# Fitting a minibinder to a DUF1353 protein

How can a small protein cover exposed aromatic rings while also satisfying the charged groups beside them? That is the problem posed by this site on a DUF1353 domain-containing protein from a Verrucomicrobiota bacterium, where tryptophans and phenylalanines lie among arginines on a mostly helical surface. The binder has 78 residues and meets the site with its second and third helices.

Target sequence: MSDQFLNELNLWCLSRQEAIAATGNANSPYFKLITPLQYRSTLLGGIIEVPKDFLSDLGSIPRTVWWWLSPDDYDISYPSVVHDYIYKQKGDLSAQQLPQKRVNRETADRVLREAMAAVGASGFRQTVVYNAVRTFGPRW

Starting binder sequence: DADEEAAELEAQVDAALKKPPSDDTKEELIRLARRLLSIMVAAVRDAEANNDKGYENEYAEFLKLYIRASRAIQKMDQ

In silico complex, binder last:
């Protein structure tokens, strides 16, 4: 595990009924953080904390690259949760202890690439995934 | 053959990039970028399944085309 991720990612996979009850969305898998995930980011100037109970559908990551999102594959699983959090907040980081209170989509995507590098993902994988989210990621 | 497919996709990307910016040109570039992404993703998946580390060099040309198409799409979004 990277020195930049300060704790392990612990996810609960919601059943379809649980996902519908929580989000109204029947067509996406949802994952709930059962403990917080803390990532030290040079780009953000501090530690970003994805809080306990955050619901991620990994919607910031195109489905084409989802096979890399296994909990046992650190190349993208840990970075993608951080990335999805920033996207779900639409760049509003004011609840965090960070100098940047709001970031744009490009900064969020650079944080994803930074986090992938931090966990040892190859430059090829970093470049492919970064450009996938830049091009196909949802706008906000 | 990967070399032949890369040459065909390069011709298509080059042709699309010569067209004026438009919704149709953007959609064409999006289809090309998705195709390039799928090729590279499949290559990484196959390489990992076979413990093969050589995929980066083999697919470098696809990566270059993917970046070119992606950057053009991103510029159209500005």
């Amino acid at each position: 595990m990277s020195d930049q991720f300060l704790n392990e990612l612990n996810l609960w996979c919601l059943s379809r009924q649980e996902a519908i009850a929580a989000t109204g969305n029947a067509n996406s898998p949802y994952f709930k953080l059962i403990t917080p995930l803390q990532y030290r980011s040079t780009l953000l100037g501090g530690i970003i904390e994805v809080p306990k109970d955050f619901l991620s559908d990994l919607g910031s990551i195109p489905r084409t690259v989802w096979w890399w999102l296994s909990p046992d594959d650190y190349d993208i699983s840990y970075p993608s949760v951080v990335h999805d959090y920033i996207y779900k907040q639409k760049g509003d980081l004011s609840a965090q202890q960070l100098p940047q209170k709001r970031v744009n989509r490009e900064t969020a995507d650079r944080v994803l690439r930074e986090a992938m590098a931090a966990v040892g993902a190859s430059g090829f994988r970093q470049t492919v995934v970064y450009n996938a989210v830049r091009t196909f990621g949802p706008r906000w | 053959d990967a070399d032949e497919e890369a040459a065909e996709l390069e011709a298509q990307v080059d042709a699309a990039l010569k067209k004026p910016p438009s919704d149709d040109t953007k959609e064409e570039l999006i289809r090309l970028a998705r195709r390039l992404l799928s090729i590279m993703v499949a290559a990484v998946r196959d390489a990992e399944a076979n413990n093969d580390k050589g995929y980066e060099n083999e697919y470098a040309e696809f990566l270059k085309l993917y970046i070119r198409a992606s950057r053009a799409i991103q510029k159209m979004d500005q």

All structures and outcomes here are computed, and no affinity has been measured. Each variant alters the binder of the best design so far and is compared with that design.

## Along both contact helices

What does p.Arg34Lys + p.Tyr66Leu + p.Gln74Asn do to the starting design?

Result: Predicted affinity rises, and this becomes the best design so far. Binder Lys34 rests on target Phe136, as arginine did. Leu66 keeps the tyrosine's contact with target Asn131 but gives up its hydrogen bonds to the backbone of Val128 and Ala132. Asn74 trades a hydrogen bond to target Thr135 for bonds to Arg105, Arg139 and the Arg134 backbone. The shorter amide may fit this arginine cluster well, though the credit cannot be divided among the changes.

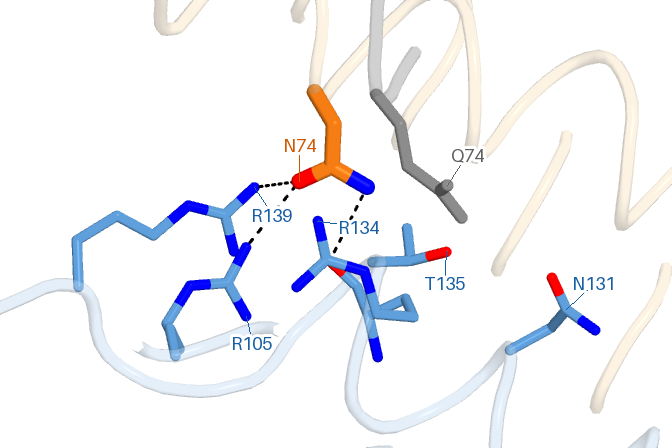
The p.Gln74Asn change, with the old side chain gray, the new one orange, and target Arg105, Asn131, Arg134, Thr135 and Arg139 blue. Throughout, dashed lines are the polar contacts of just the one model drawn; a bond that most other predictions lack is treated as absent in the text.

How does p.Arg45Glu + p.Glu48His + p.Glu56Arg + p.Asn74Arg fare?

Result: Predicted affinity is far lower. The binder cannot be placed reliably, so its new contacts are unknown. Previously, binder Arg45 lay against target Trp67, Glu56 against Phe124, and Glu48 formed a salt bridge with Arg125. Removing that acid and putting a positive charge at 74, among the target's arginines, are both plausible costs.

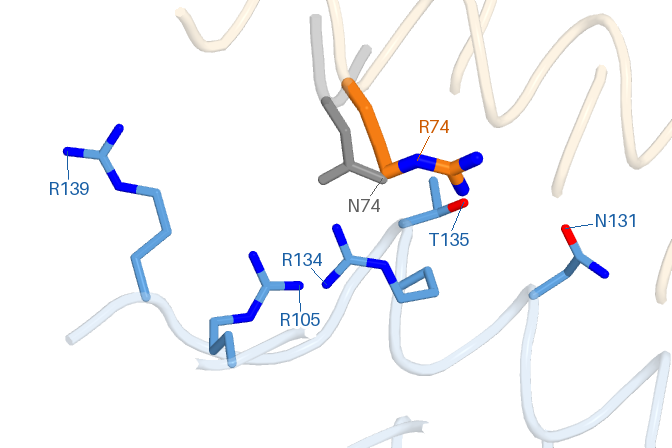
The p.Asn74Arg change with target Arg105, Asn131, Arg134, Thr135 and Arg139.

What happens with p.Tyr55Phe + p.Leu66Asn + p.Asn74Asp?

Result: The predicted loss is large, again with no dependable binding arrangement. Binder residue 55, which touched target Phe124, loses its hydroxyl; residue 66, beside target Asn131, turns polar; and the amide at 74 becomes an acid. Their separate effects cannot be read from this variant.

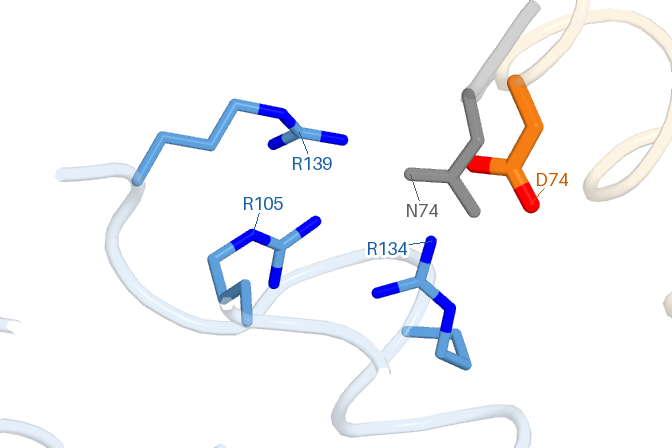
The p.Asn74Asp change with target Arg105, Arg134 and Arg139.

What follows from p.Ala33Phe + p.Glu56Leu + p.Ser70Met?

Result: Predicted binding is sharply reduced, and the binder's position is uncertain. Binder Ala33 had been against target Phe136, Glu56 against Phe124, and Ser70 hydrogen-bonded to Thr135. Bulky replacements for the two small residues may crowd the target helix, and methionine lacks serine's hydroxyl.

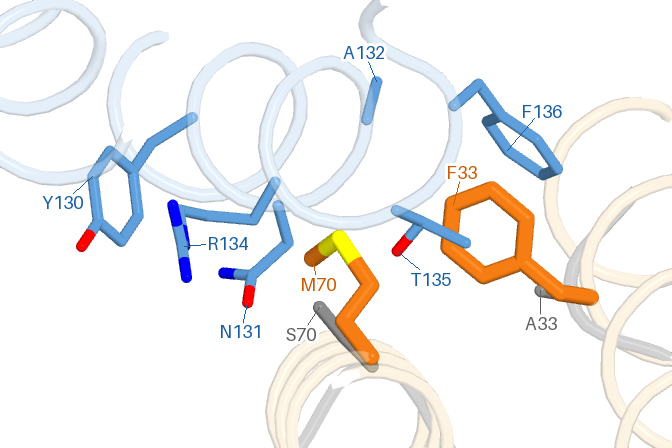
The p.Ser70Met and p.Ala33Phe changes, laid onto the earlier design's pose, with target Tyr130, Asn131, Ala132, Arg134, Thr135 and Phe136.

## Around the target's aromatic rings

What is the effect of p.Val44Ala?

Result: Predicted affinity is higher, and the change is carried forward. Like valine, binder Ala44 touches target Trp68 and Phe124, and binder Glu48 now gains a hydrogen bond to Trp68. Binder Met40 and Leu63 lose some nonpolar contacts, yet the trade is favorable. Alanine suits helices, and its small size probably lets the second helix settle against the tryptophan.

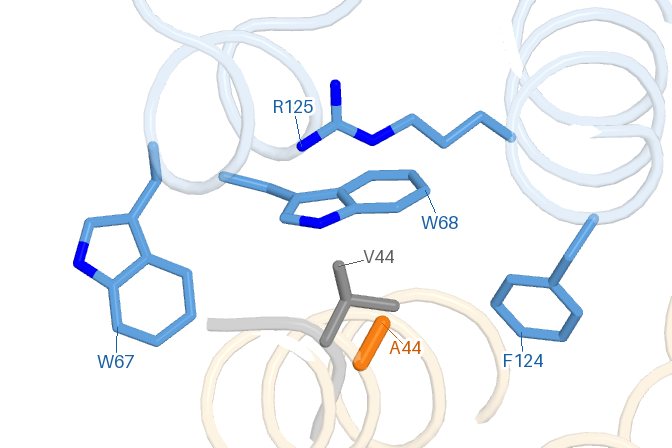
The p.Val44Ala change with target Trp67, Trp68, Phe124 and Arg125.

How does p.Arg45Lys + p.Tyr55Leu + p.Leu63Met compare?

Result: Predicted binding is essentially unchanged, so the variant is set aside. Binder Lys45 keeps arginine's contact with target Trp68 but not Trp67, and Leu55 loses the tyrosine's contact with Phe124. Met63 reaches beyond target Thr127 to Val128 and Asn131. These shifts may cancel, or each may matter little.

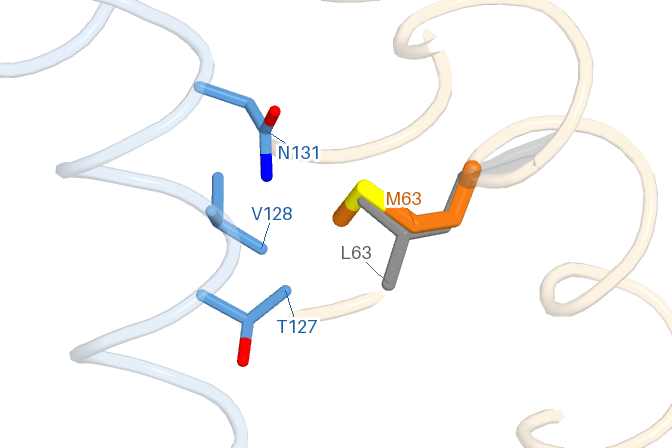
The p.Leu63Met change with target Thr127, Val128 and Asn131.

What comes of p.Ala44Pro + p.Arg45Gln + p.Glu56Leu?

Result: Predicted affinity falls steeply. Binder Pro44 loses alanine's contacts with target Trp68 and Phe124, and the Glu48 bond to Trp68 disappears. Gln45 bonds to the Trp68 backbone instead of lying against the tryptophans, while Leu56 still meets Phe124. Proline, which lacks the backbone NH that a helix needs, is the likeliest cause, although it is not tested alone.

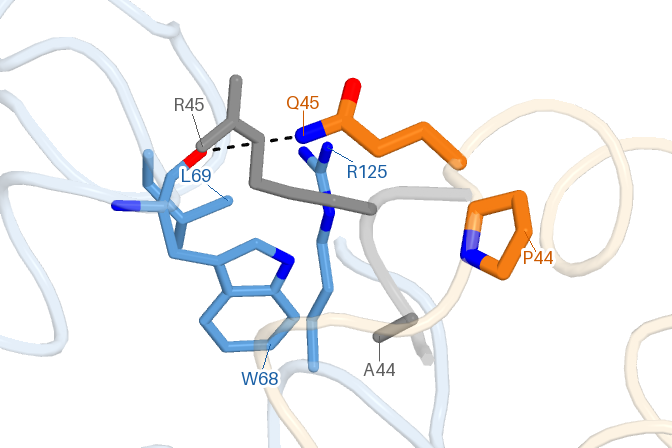
The p.Ala44Pro and p.Arg45Gln changes, with the old binder laid onto the new pose, beside target Trp68, Leu69 and Arg125.

Where does p.Ala42Val + p.Ala44Ser + p.Asn74Gln lead?

Result: This is a predicted loss. Binder Ala42 only grazed target Trp67, and Val42 has no lasting contact. Ser44 hydrogen-bonds to target Trp68 while Glu48 stops doing so. Gln74 bonds to target Arg134 but loses Arg105 and Arg139. New contacts from binder Met40, Glu56 and Tyr59 around target Phe124 apparently do not compensate.

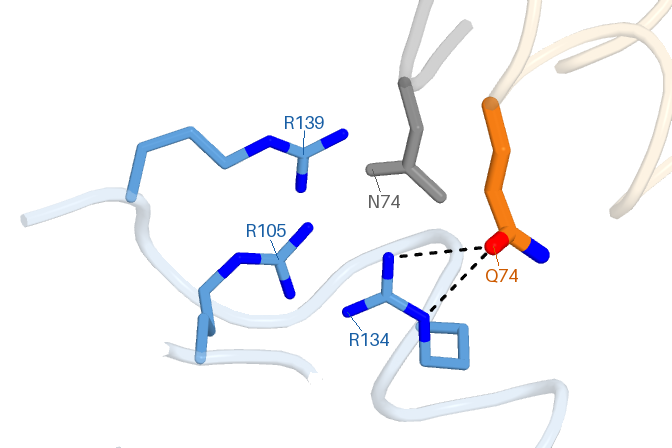
The p.Asn74Gln change with target Arg105, Arg134 and Arg139.

## The rim of the site

What does p.Lys34His do?

Result: Predicted affinity stays about level, and lysine remains. Binder His34 keeps the contact with target Phe136 and adds a hydrogen bond to Thr64. Such a bond may do little more than replace one made with water.

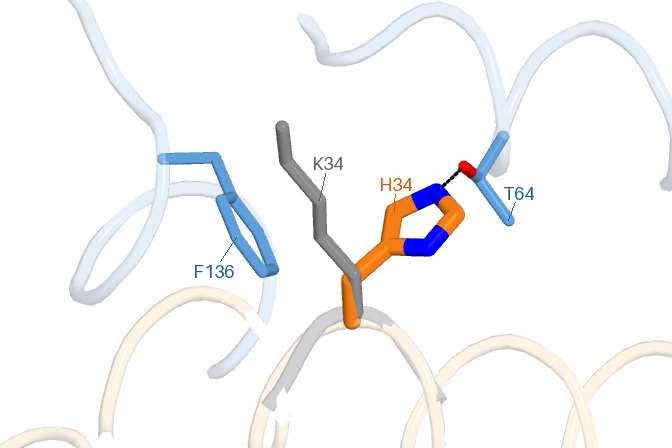
The p.Lys34His change with target Thr64 and Phe136.

What about p.Arg45Phe + p.Glu48Tyr + p.Glu56Ile + p.Ile67Gln?

Result: Predicted binding is reduced. Binder Tyr48 has no stable partner, forfeiting the glutamate's salt bridge to target Arg125 and hydrogen bond to Trp68. Phe45 touches target Trp68 but no longer Trp67, Ile56 stays on Phe124, and Gln67 brushes Asn131 as isoleucine did. Binder Val41 also leaves target Thr64. The added rings seem a poor exchange for the polar links at 48.

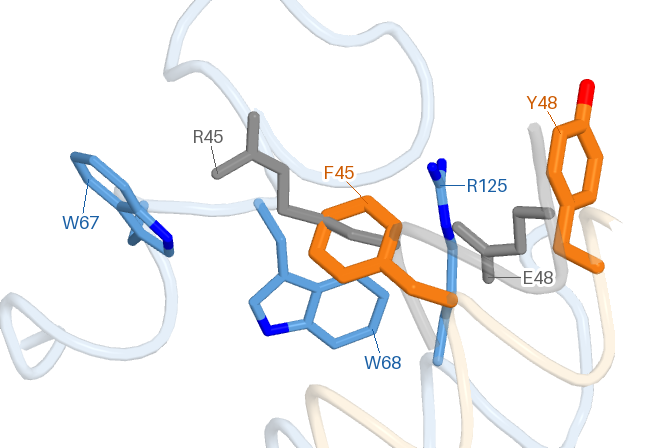
The p.Glu48Tyr and p.Arg45Phe changes with target Trp67, Trp68 and Arg125.

How does the design respond to p.Lys34Ser?

Result: There is no clear predicted difference, and serine is not adopted. Binder Ser34 still touches target Phe136, while binder Arg45 picks up a hydrogen bond to the target Trp67 backbone. With lysine, histidine and serine performing alike, position 34 appears to need neither length nor charge.

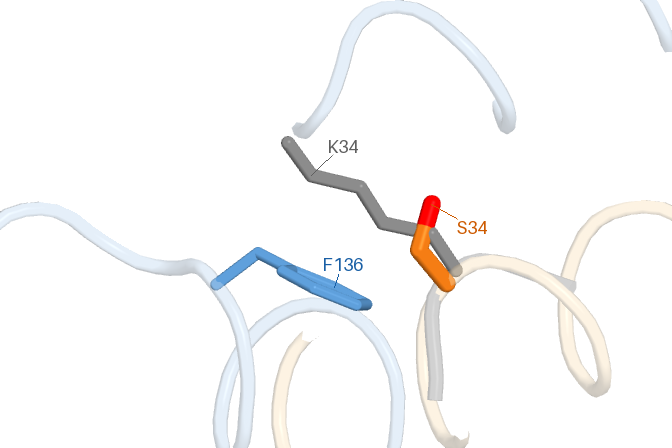
The p.Lys34Ser change with target Phe136.

What does p.Asn74Asp do by itself?

Result: Predicted affinity is lower. Binder Asp74 forms salt bridges with target Arg105 and Arg134, but loses asparagine's hydrogen bonds to Arg139 and the Arg134 backbone. It also sits close to the target's negatively charged Glu106. Repulsion and the loss of the amide's hydrogen-bond donor probably outweigh the salt bridges. An arginine-rich spot does not automatically call for an acid.

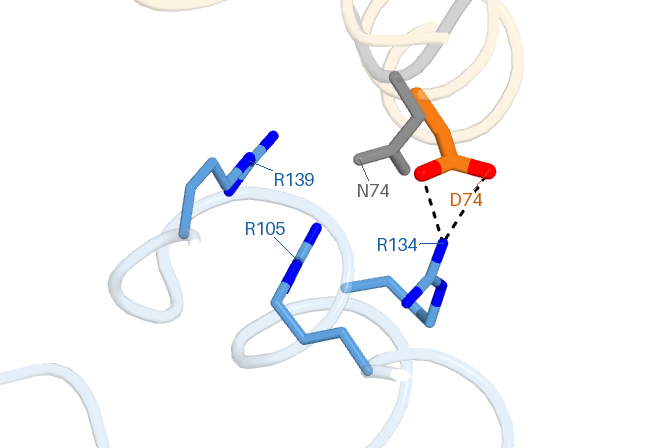
The p.Asn74Asp change on its own, with target Arg105, Arg134 and Arg139.

What is the outcome of p.Ala42Met?

Result: Predicted binding holds about steady, so alanine stays. Binder Ala42 makes only glancing contact with target Trp67, and the longer Met42 finds no consistent partner. This position probably lies too far to the side for extra bulk to help.

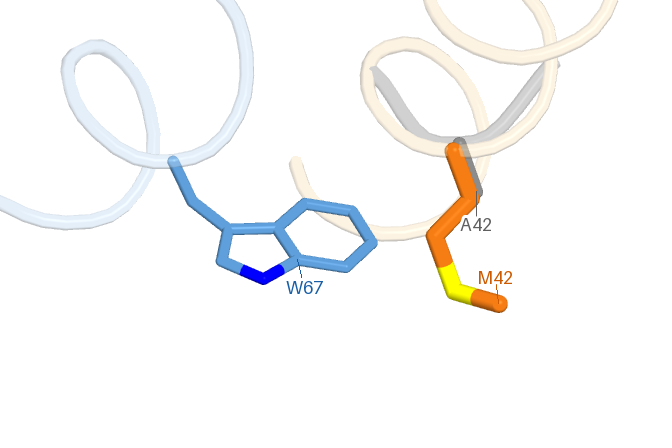
The p.Ala42Met change with target Trp67.

And p.Glu56Asp?

Result: Predicted affinity is much the same, and glutamate is kept. Shortening this binder side chain preserves its charge but leaves it just skimming target Phe124, suggesting that the glutamate's contact with the ring contributes little.

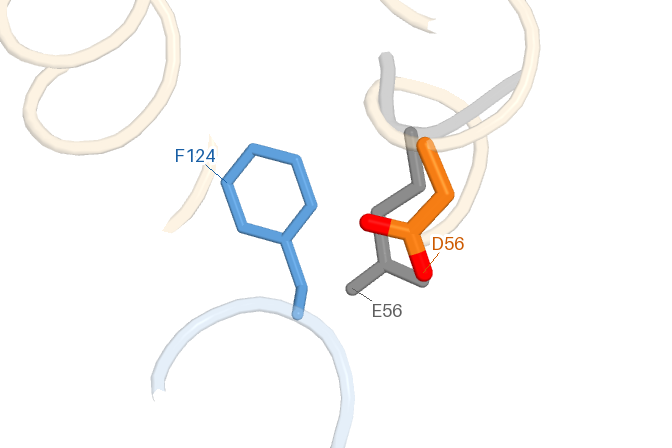
The p.Glu56Asp change with target Phe124.

## Across the helical face

How does p.Leu37Ile + p.Ser38Asp + p.Ser70Met turn out?

Result: Predicted affinity falls. Binder Ile37 keeps target Ala132 and Phe136 but exchanges Thr64 for Asn131, while Asp38, like serine, stays marginal. Met70 lies against target Asn131 in place of serine's hydrogen bond to Thr135. Binder Lys34 and Met40 gain contacts, but Ala33 leaves target Phe136 and Asn74 loses its bonds to Arg139 and the Arg134 backbone. The methionine may displace its polar neighbor, though the other changes could contribute.

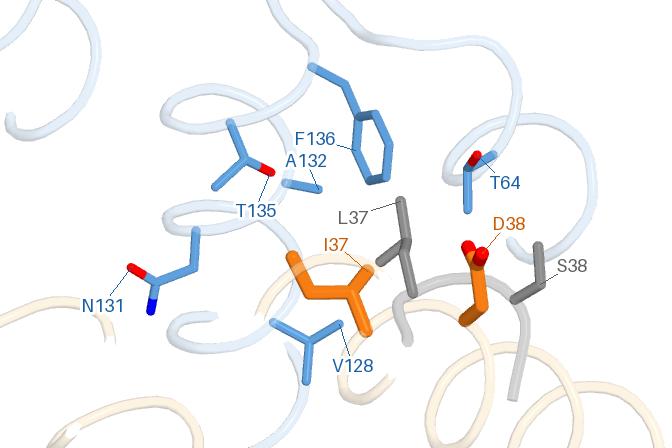
The p.Leu37Ile and p.Ser38Asp changes with target Thr64, Val128, Asn131, Ala132, Thr135 and Phe136.

What does p.Tyr59Phe + p.Ile67Thr + p.Asn74Gln bring?

Result: The variant shows a predicted loss. Binder residue 59 has no regular target contact with either ring, and Thr67 turns a faint contact with target Asn131 into a hydrogen bond. Gln74 again bonds to target Arg134 at the expense of Arg105 and Arg139. That recurring pattern suggests glutamine is too long here, without isolating it as the cause.

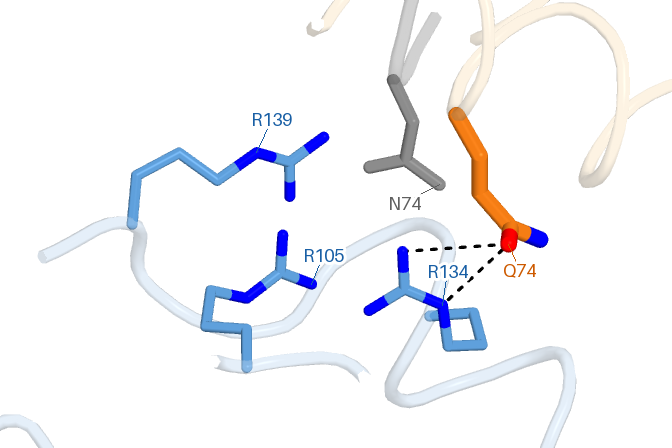
The p.Asn74Gln change with target Arg105, Arg134 and Arg139.

What happens with p.Asp1Ser + p.Arg45Lys + p.Gly54Asn + p.Lys64Asp?

Result: Predicted binding is improved, and all these changes are kept. Binder Lys45 hydrogen-bonds to the target Trp67 backbone, where arginine lay against Trp67 and Trp68, and binder Leu63 regains target Val128. Binder positions 1, 54 and 64 have no persistent target contact before or after. Replacing glycine might steady the third helix, but the contacts do not settle the cause, and Lys45 also appeared in a variant with no predicted gain.

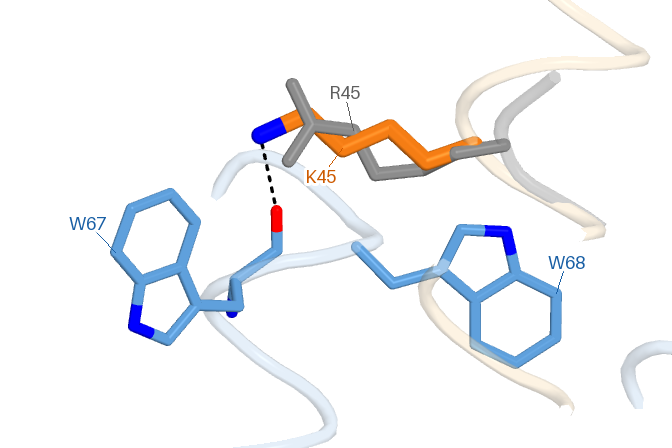
The p.Arg45Lys change with target Trp67 and Trp68.

## What the site asks of a binder

That variant is the best overall, with a confidently modelled interface and much higher predicted affinity than the start. It carries p.Asp1Ser + p.Arg34Lys + p.Val44Ala + p.Arg45Lys + p.Gly54Asn + p.Lys64Asp + p.Tyr66Leu + p.Gln74Asn.

Final binder sequence: SADEEAAELEAQVDAALKKPPSDDTKEELIRLAKRLLSIMVAAAKDAEANNDKNYENEYAEFLDLLIRASRAINKMDQ

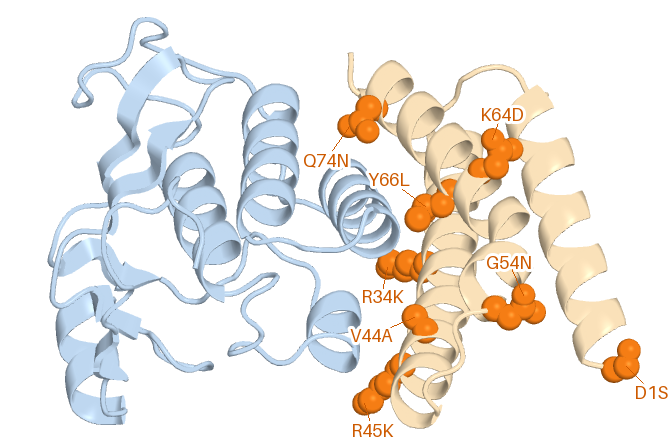
The whole final complex, with the target pale blue, the binder pale orange, and side chains that differ from the start as orange spheres.

The predictions favor a nonpolar contact surface with well-matched polar groups at its ends. On the binder's second helix, Ala33, Leu37 and Val41 cover the patch formed by target Phe136, Ala132, Thr64 and Trp68. Position 44 does best as a small alanine against target Trp68, with Glu48 linking that ring and Arg125, and Lys45 reaching the Trp67 backbone.

On the third helix, binder Tyr55 meets target Phe124, while aliphatic residues at 63, 66 and 67 cover Thr127, Val128 and Asn131. Binder Ser70 offers a hydroxyl to target Thr135, and Asp77 pairs with Arg139. At 74, the predictions favor asparagine's short, neutral amide among the target's arginines. Binder positions 34, 42 and 56 tolerate the single changes tried.

The predictions most directly disfavor aspartate at binder position 74 and valine at 44. On weaker evidence from combined changes, they also argue against glutamine or arginine at 74, proline or serine at 44, bulky residues at 33 or 70, and giving up the acid at 48.